Q: The target is an L,D-TPase catalytic domain-containing protein from Streptomyces, possibly a single domain of it: MKSGSASARFGAKGLVEGTSRKQGTNTTPTGLYDLPFAFGIKAAPSGTVYKYRRVHQSSWWCEDNASRSYNRWTEPRPADCRASESEHLVAYPTQYAYALVIGFNYHRRVHGRGAGIFLHVNGRGATAGCVSVPSAAMRRILTWARPGRAPHMAIGTTSGSTAITRY
The starting minibinder, 78 residues long, is: VKNKKKDVNQAILINKESFEEYLKYLRKKVKKGKASEDEKHELRFMENLRKVLKKEGIWDKGLNLFKKKKKKDDDDDQ

This is the structural model for those sequences.
């Protein structure tokens, strides 16, 4: 799969309209999203001014629908957020070397719609719903993102009336 | 039928400044009659996206480029 200016990878099952997406479908949600913050196992690239959280051994992203921390960074993982329903962020040293949170289902959470949708470094293939790019592109994106410029990501298809018009 | 793609998935990164610059670029290219059919379509999408961004108040009101600054040079890349 290829986006316009850079090669990007998407969920193995393709794109789905973000407002009707369900967790566990390996789909990438179409929509217009802000980018709440960046994070990474590696130190932020030189020139990064965006909010950057360094990943530590106790850093988890909660994806447990039963948790009050659903679709949130937690450090440490809270008792109501099961490890089997969460991402232990250090476990992905390539993918989460550098990442940006995509604001899907983030500001107003709908449980069951899905969690942990990021822009991150390419792994071994298609994602489970995130968007991924080569490491060099991810580093350039991190220096591109500036808080005063309100960066966003629009995700959609190229044909027909793209998902942009349906946000 | 062959195994060909029907749609290309895209993730487009935009910010306030680059959105206005790209919108200006597309508007100019269409006005000059040099835009491809895809670029004409993209301009339509960008104009609709502009309306969505304004309606939702996504970008700061004090810096909302969609309110049209009343200076001539504000149309460029400011």
């Amino acid at each position: 799969m290829k986006s316009g200016s850079a090669s990007a990878r998407f969920g193995a099952k393709g794109l789905v309209e973000g407002t009707s997406r369900k967790q566990g479908t390996n789909t990438t949600p179409t929509g217009l999203y802000d980018l709440p913050f960046a994070f990474g196992i590696k130190a932020a690239p030189s020139g990064t001014v965006y909010k950057y959280r360094r990943v530590h051994q106790s850093s988890w992203w909660c994806e447990d629908n039963a948790s009050r921390s659903y679709n949130r960074w937690t450090e440490p993982r809270p008792a109501d957020c099961r490890a089997s329903e969460s991402e232990h962020l250090v476990a992905y040293p390539t993918q989460y070397a550098y990442a940006l949170v995509i604001g899907f289902n983030y500001h107003r959470r709908v449980h069951g719609r899905g969690a942990g949708i990021f822009l991150h470094v390419n792994g071994r293939g298609a994602t489970a719903g995130c968007v991924s790019v080569p490491s060099a592109a991810m580093r350039r994106i991190l220096t591109w993102a500036r808080p005063g410029r309100a960066p966003h990501m629009a995700i959609g298809t190229t044909s027909g009336s793209t998902a942009i018009t349906r946000y | 039928v062959k195994n060909k793609k029907k749609d290309v998935n895209q993730a487009i990164l935009i910010n306030k400044e680059s959105f206005e610059e790209y919108l200006k670029y597309l508007r100019k290219k269409v006005k000059k009659g040099k835009a491809s059919e895809d670029e004409k379509h993209e301009l339509r999408f960008m104009e609709n996206l502009r309306k969505v961004l304004k309606k939702e108040g996504i970008w700061d009101k004090g810096l909302n480029l969609f309110k049209k600054k009343k200076k001539k040079d504000d149309d460029d890349d400011q």
Where do they meet?

A: Binder residues 9 to 14 form a strand that pairs, backbone to backbone, with target H152, A154 and G156. Binder A11 and L13 face a hydrophobic patch including target F10, V131, I141, W144 and M153, while the binder's helices rest on target L32 and I164. All structures and outcomes here are computed, not measured.

Q: The first mutant combines V8Y and W59K. V8 packs against target T158 and shares backbone hydrogen bonds with it; W59 hydrogen-bonds to the backbone of target A150. Can the pair be regarded as beneficial?

A: No, it is predicted to be inconsequential, so the starting design remains the parent, the best so far. Y8 keeps valine's contacts, K59 finds no steady partner, and the pose shifts, taking binder I58 off target H152. The tryptophan's bond seems dispensable.

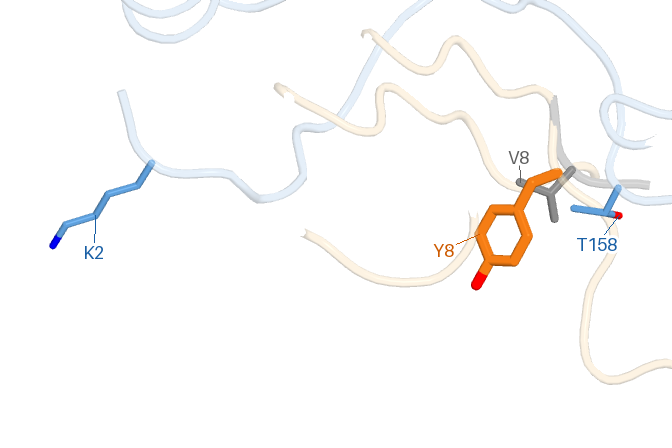
V8Y beside target K2 and T158, with the old side chain gray, the new one orange and target residues blue. Throughout, dashed lines are the polar contacts of just the one model drawn; the text goes by what most predictions agree on, which may be fewer bonds.

Q: F45K changes a helix residue that only grazes target I164. Is this mutant a weaker or stronger partner?

A: Weaker, the predictions suggest, and it has no reliable pose. So light a contact hardly explains that. Perhaps phenylalanine supports the binder's fold, or a charge is unwelcome there.

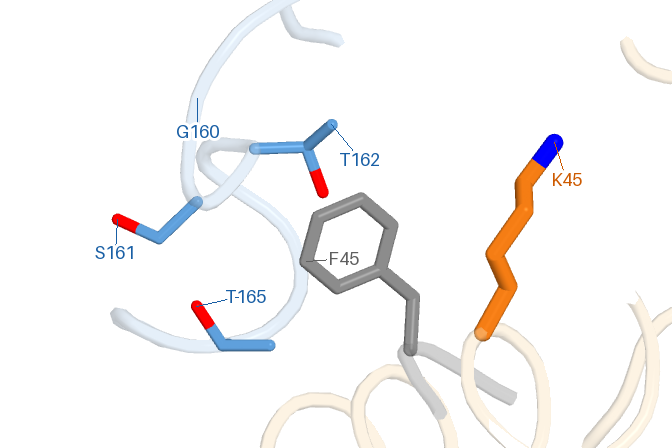
F45K overlaid on the parent's pose, with target G160, S161, T162 and T165.

Q: Take K6A, A11S and F45L together. K6 has no lasting contact, A11 sits against target F10, V131 and M153, and F45 brushes target I164. Would you expect them to loosen the binder's hold?

A: Yes, the modelled hold loosens, and the binder's placement becomes uncertain. Serine's hydroxyl may suit that greasy pocket poorly, but the three changes cannot be separated.

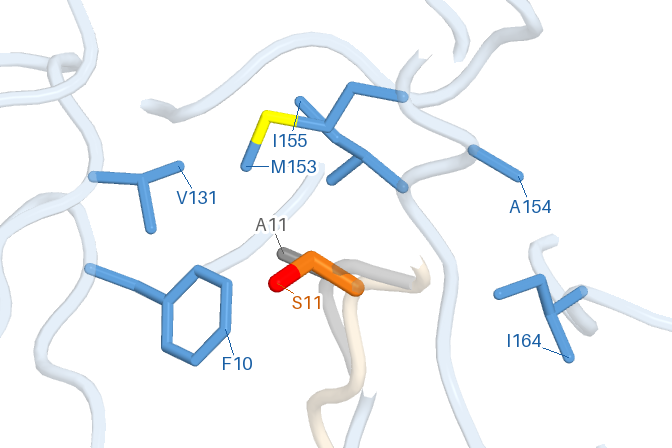
A11S with target F10, V131, M153, A154, I155 and I164.

Q: With V8Y alone, replacing the valine that lies on target T158, where does the mutant stand?

A: Level with the parent in predicted binding, so it is not kept. Y8 still packs on target T158, though the backbone hydrogen bonds are absent this time. The larger ring apparently adds little.

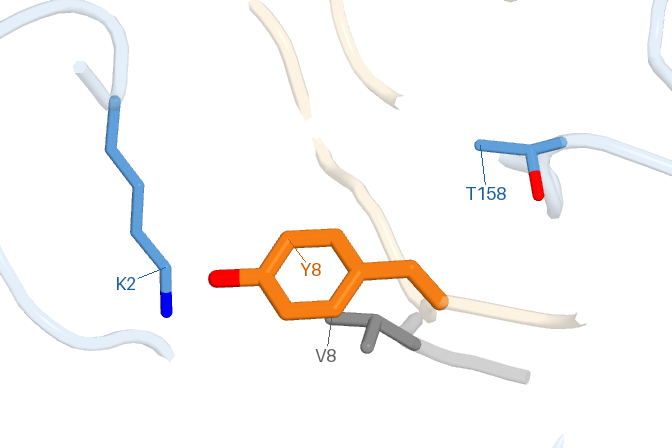
V8Y with target K2 and T158.

Q: Now V8T with L13F. V8 contacts target T158, and L13 nestles among target I141, W144 and M153. Does the mutant retain, exceed or fall short of the parent's binding?

A: It is predicted to fall short, with no dependable pose. Threonine is about valine's size, so crowding by the phenylalanine ring is a plausible cause, though unproven.

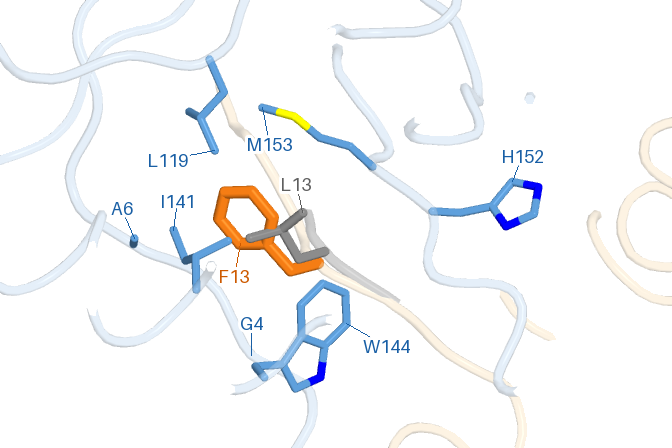
L13F with target G4, A6, L119, I141, W144, H152 and M153.

Q: D7T, L13F and F45P come together. D7 lies on target T157 and hydrogen-bonds to target S159, L13 fills the hydrophobic patch, and F45 skims target I164. Do they make the binder bind better?

A: No, computed binding is worse, and no convincing pose emerges. L13F again appears in a weaker mutant, but proline could also disrupt the helix, and threonine removes aspartate's hydrogen-bonding carboxylate.

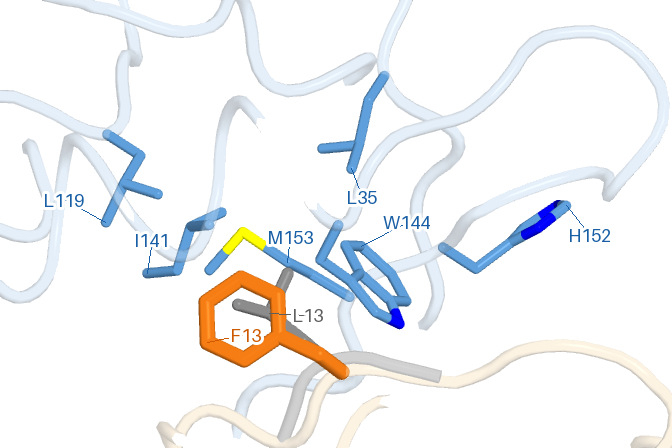
L13F with target L35, L119, I141, W144, H152 and M153.

Q: A11E and F45L alter the alanine against target F10, V131 and M153 and the phenylalanine near target I164. Can they be regarded as beneficial?

A: No, they are predicted to be detrimental, leaving the pose unresolved. Burying glutamate among hydrophobic side chains should be costly. Still, both mutants at position 11 also carry F45L, which could be responsible.

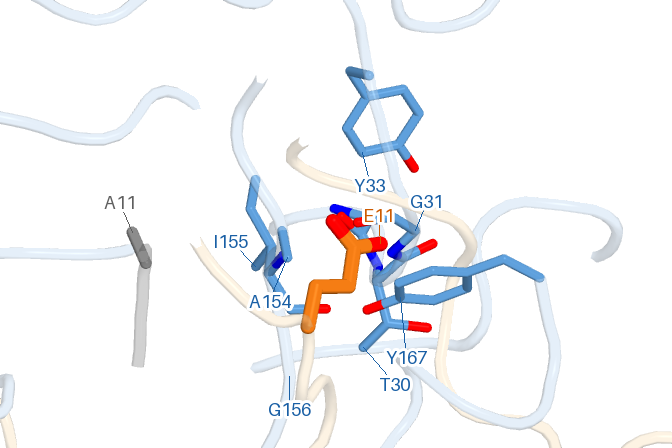
A11E overlaid on the parent's pose, with target P29, T30, G31, Y33, A154, I155, G156 and Y167.

Q: Consider V8Y, N15D and Y22R. V8 meets target T158, N15 rests on target W144 and R149, and Y22 has no steady contact. A weaker or stronger partner?

A: Stronger, by prediction, and this becomes the parent. Y8 and D15 keep the old contacts and R22 adds none, so the contacts do not explain the gain. Since V8Y alone is neutral, the other changes are likelier sources. Aspartate may complement the positive charge of target R149.

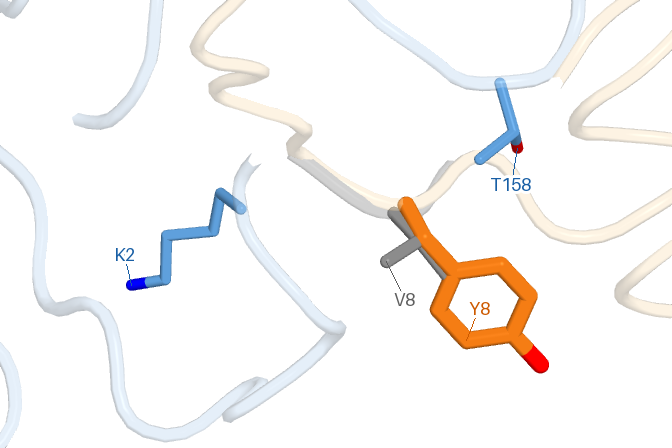
V8Y with target K2 and T158.

Q: L13P replaces a leucine that, in this parent, packs on target L119, I141, W144 and M153. Would you expect it to loosen the hold?

A: No, the predicted hold tightens greatly, and L13P is carried forward. P13 keeps target I141, W144 and M153, and the pose shifts. Binder S18 gains a hydrogen bond to target W144, A11 trades target M153 for V131, and L49 leaves target A154.

Proline often disrupts strands, but here the neighbouring I12 and I14 make the backbone bonds to the target. Its compact ring may fit more snugly and stiffen the strand in a useful shape, consistent with the poorer showing of both mutants carrying bulky phenylalanine.

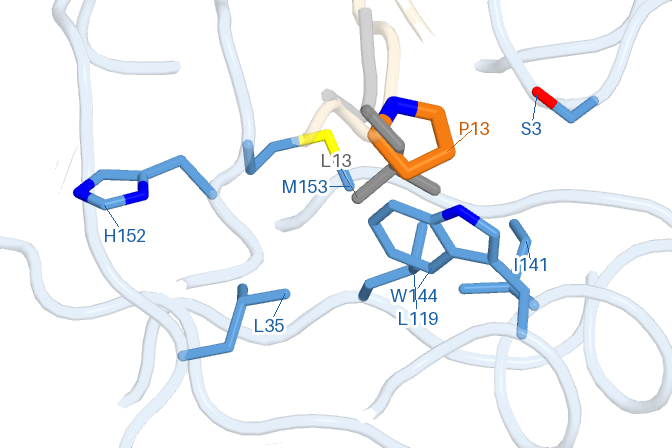
L13P with target S3, L35, L119, I141, W144, H152 and M153.

Q: In the E17M, L63P mutant, E17 starts out salt-bridged to target R149, while L63 lightly touches target A150 and H152. Where does it stand?

A: Far behind the parent in the predictions, without a trustworthy pose. Methionine cannot form the salt bridge, and proline may break the third helix. Either could account for the loss.

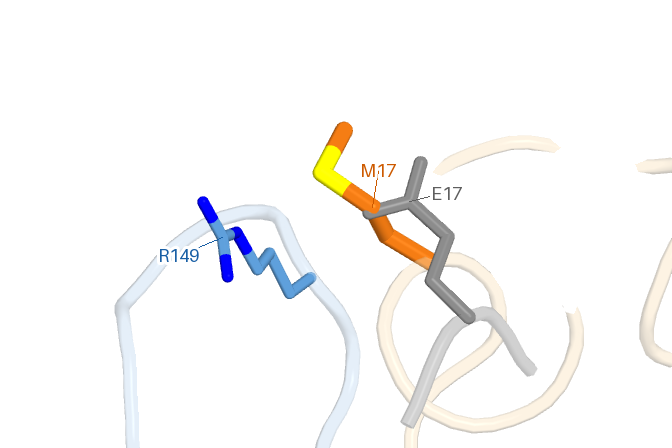
E17M with target R149.

Q: I14S changes a residue that both pairs with the backbone of target H152 and packs against it. Does it retain, exceed or fall short of the parent's binding?

A: Computed binding falls far short, and the binder has no well-defined placement. Serine could still make backbone bonds, so the side chain probably matters: branched, hydrophobic isoleucine favors a strand and can shield those bonds from water.

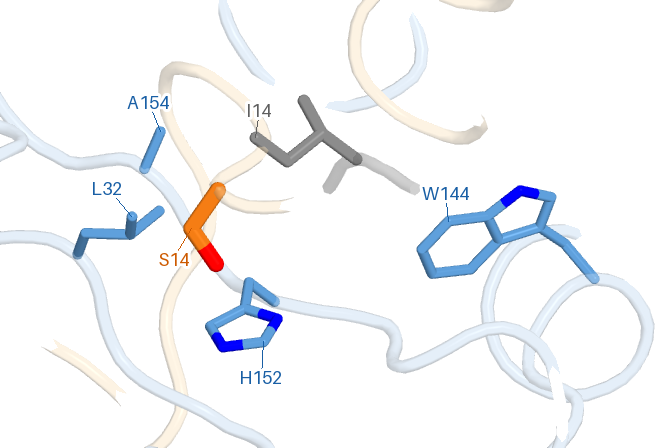
I14S overlaid on the parent's pose, with target L32, W144, H152 and A154.

Q: What about V52K, D60N and F66Y? V52 packs on target I164, D60 has no stable contact, and F66 lies on target L32 and H152. Does binding improve?

A: No, predicted binding stays about the same, and the parent stands. K52 only brushes target A163 and I164, and N60 finds no partner. Y66 moves to target D34 and H107, hydrogen-bonding to D34, while binder L65 picks up target L32. Gains and losses may cancel.

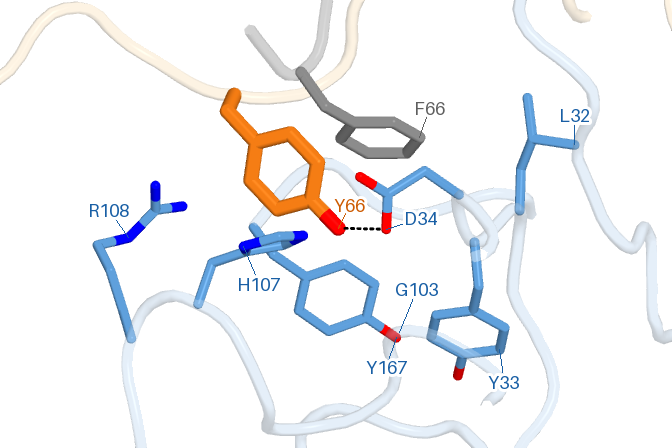
F66Y with target L32, Y33, D34, G103, H107, R108 and Y167.

Q: K32E and G62I change binder residues that have no steady contact with the target. Can they be regarded as beneficial?

A: Yes, the pair is predicted to be beneficial, and both join the parent. E32 remains out of contact, while I62 packs on target H152 and Y167. Isoleucine plausibly fills a gap and steadies the helix better than glycine, though the charge reversal may also contribute.

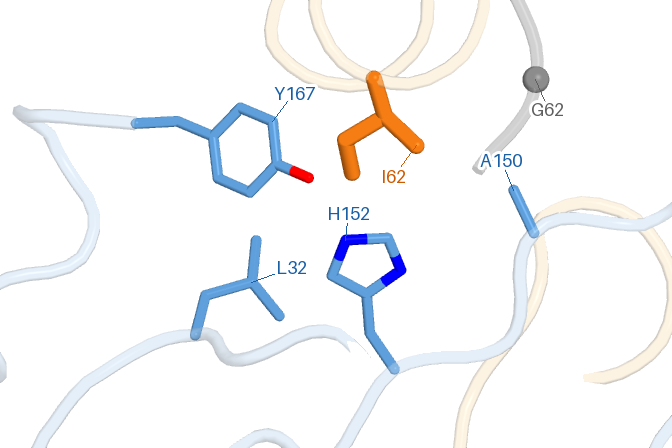
G62I, with the old binder overlaid on the new pose, beside target L32, A150, H152 and Y167.

Q: Q10M swaps a residue that pairs with the backbone of target G156 and packs on target T158. Weaker or stronger?

A: Apparently neither, in the predictions, so it is not adopted. M10 keeps the same contacts, and binder K69 gains a salt bridge to target D34. The backbone bond probably matters more here than the side chain's polarity.

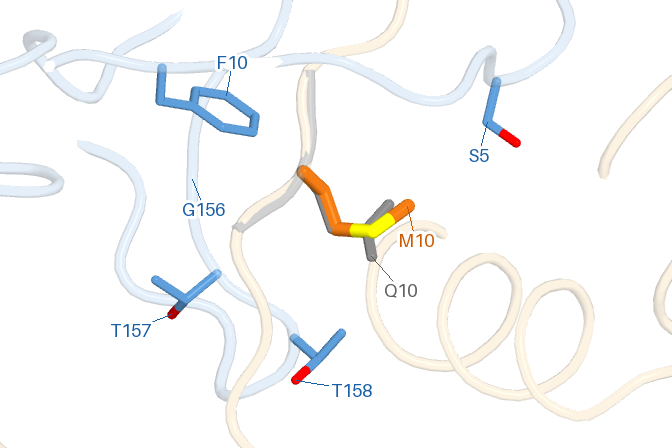
Q10M with target S5, F10, G156, T157 and T158.

Q: E56L comes with K69R. E56 grazes target T165, and K69 has no steady contact in the parent. Would you expect a looser hold?

A: Yes, the modelled hold loosens, so neither is kept. L56 just reaches target Y167. R69 forms a salt bridge with target D34 and a hydrogen bond with target H107, and binder P13 gains target S3. But binder D7 loses its hydrogen bond to target T157, and Y8 its backbone bonds to target T158. The new contacts may come at that loop's expense.

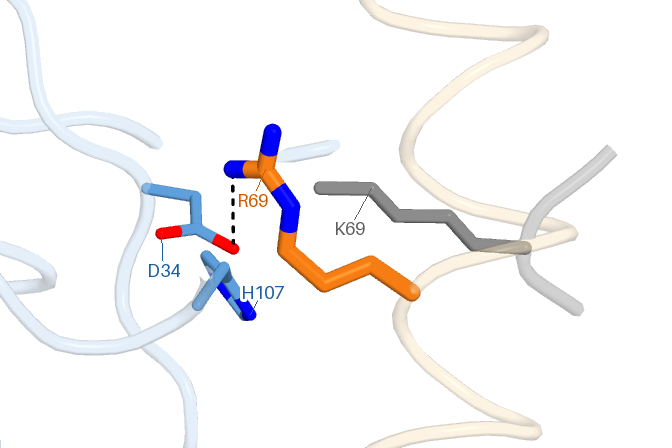
K69R with target D34 and H107.

Q: Which design comes out best overall?

A: The one carrying V8Y, L13P, N15D, Y22R, K32E and G62I. It is predicted to bind far better than the start, with a confidently modelled interface: VKNKKKDYNQAIPIDKESFEERLKYLRKKVKEGKASEDEKHELRFMENLRKVLKKEGIWDKILNLFKKKKKKDDDDDQ

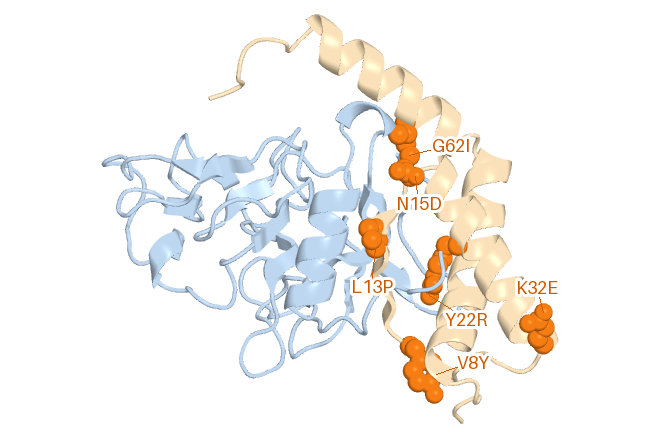
The final complex, with the target pale blue, the binder pale orange and side chains that differ from the start as orange spheres.

Q: What does this target want from a binder?

A: The predictions favor a strand whose positions 10, 12 and 14 pair with target G156, A154 and H152, anchored by binder D7 and Y8 along target T157 to S159. The clearest preferences are compact proline at 13, against target I141, W144 and M153, and branched, hydrophobic isoleucine at 14.

With less certainty, they favor small, nonpolar alanine at 11, aspartate at 15 near target R149, and hydrophobic helix residues: F45 over the target's strand, L49 and V52 on target I164, and I62 on target H152 and Y167. Positions 8 and 10 tolerate some variety.

They disfavor serine at 14 and lysine at 45. On evidence from combined changes only, they also argue against polar residues at 11, phenylalanine at 13, losing E17, and prolines within the helices. New polar contacts to target D34 bring no predicted gain in any mutant that makes them.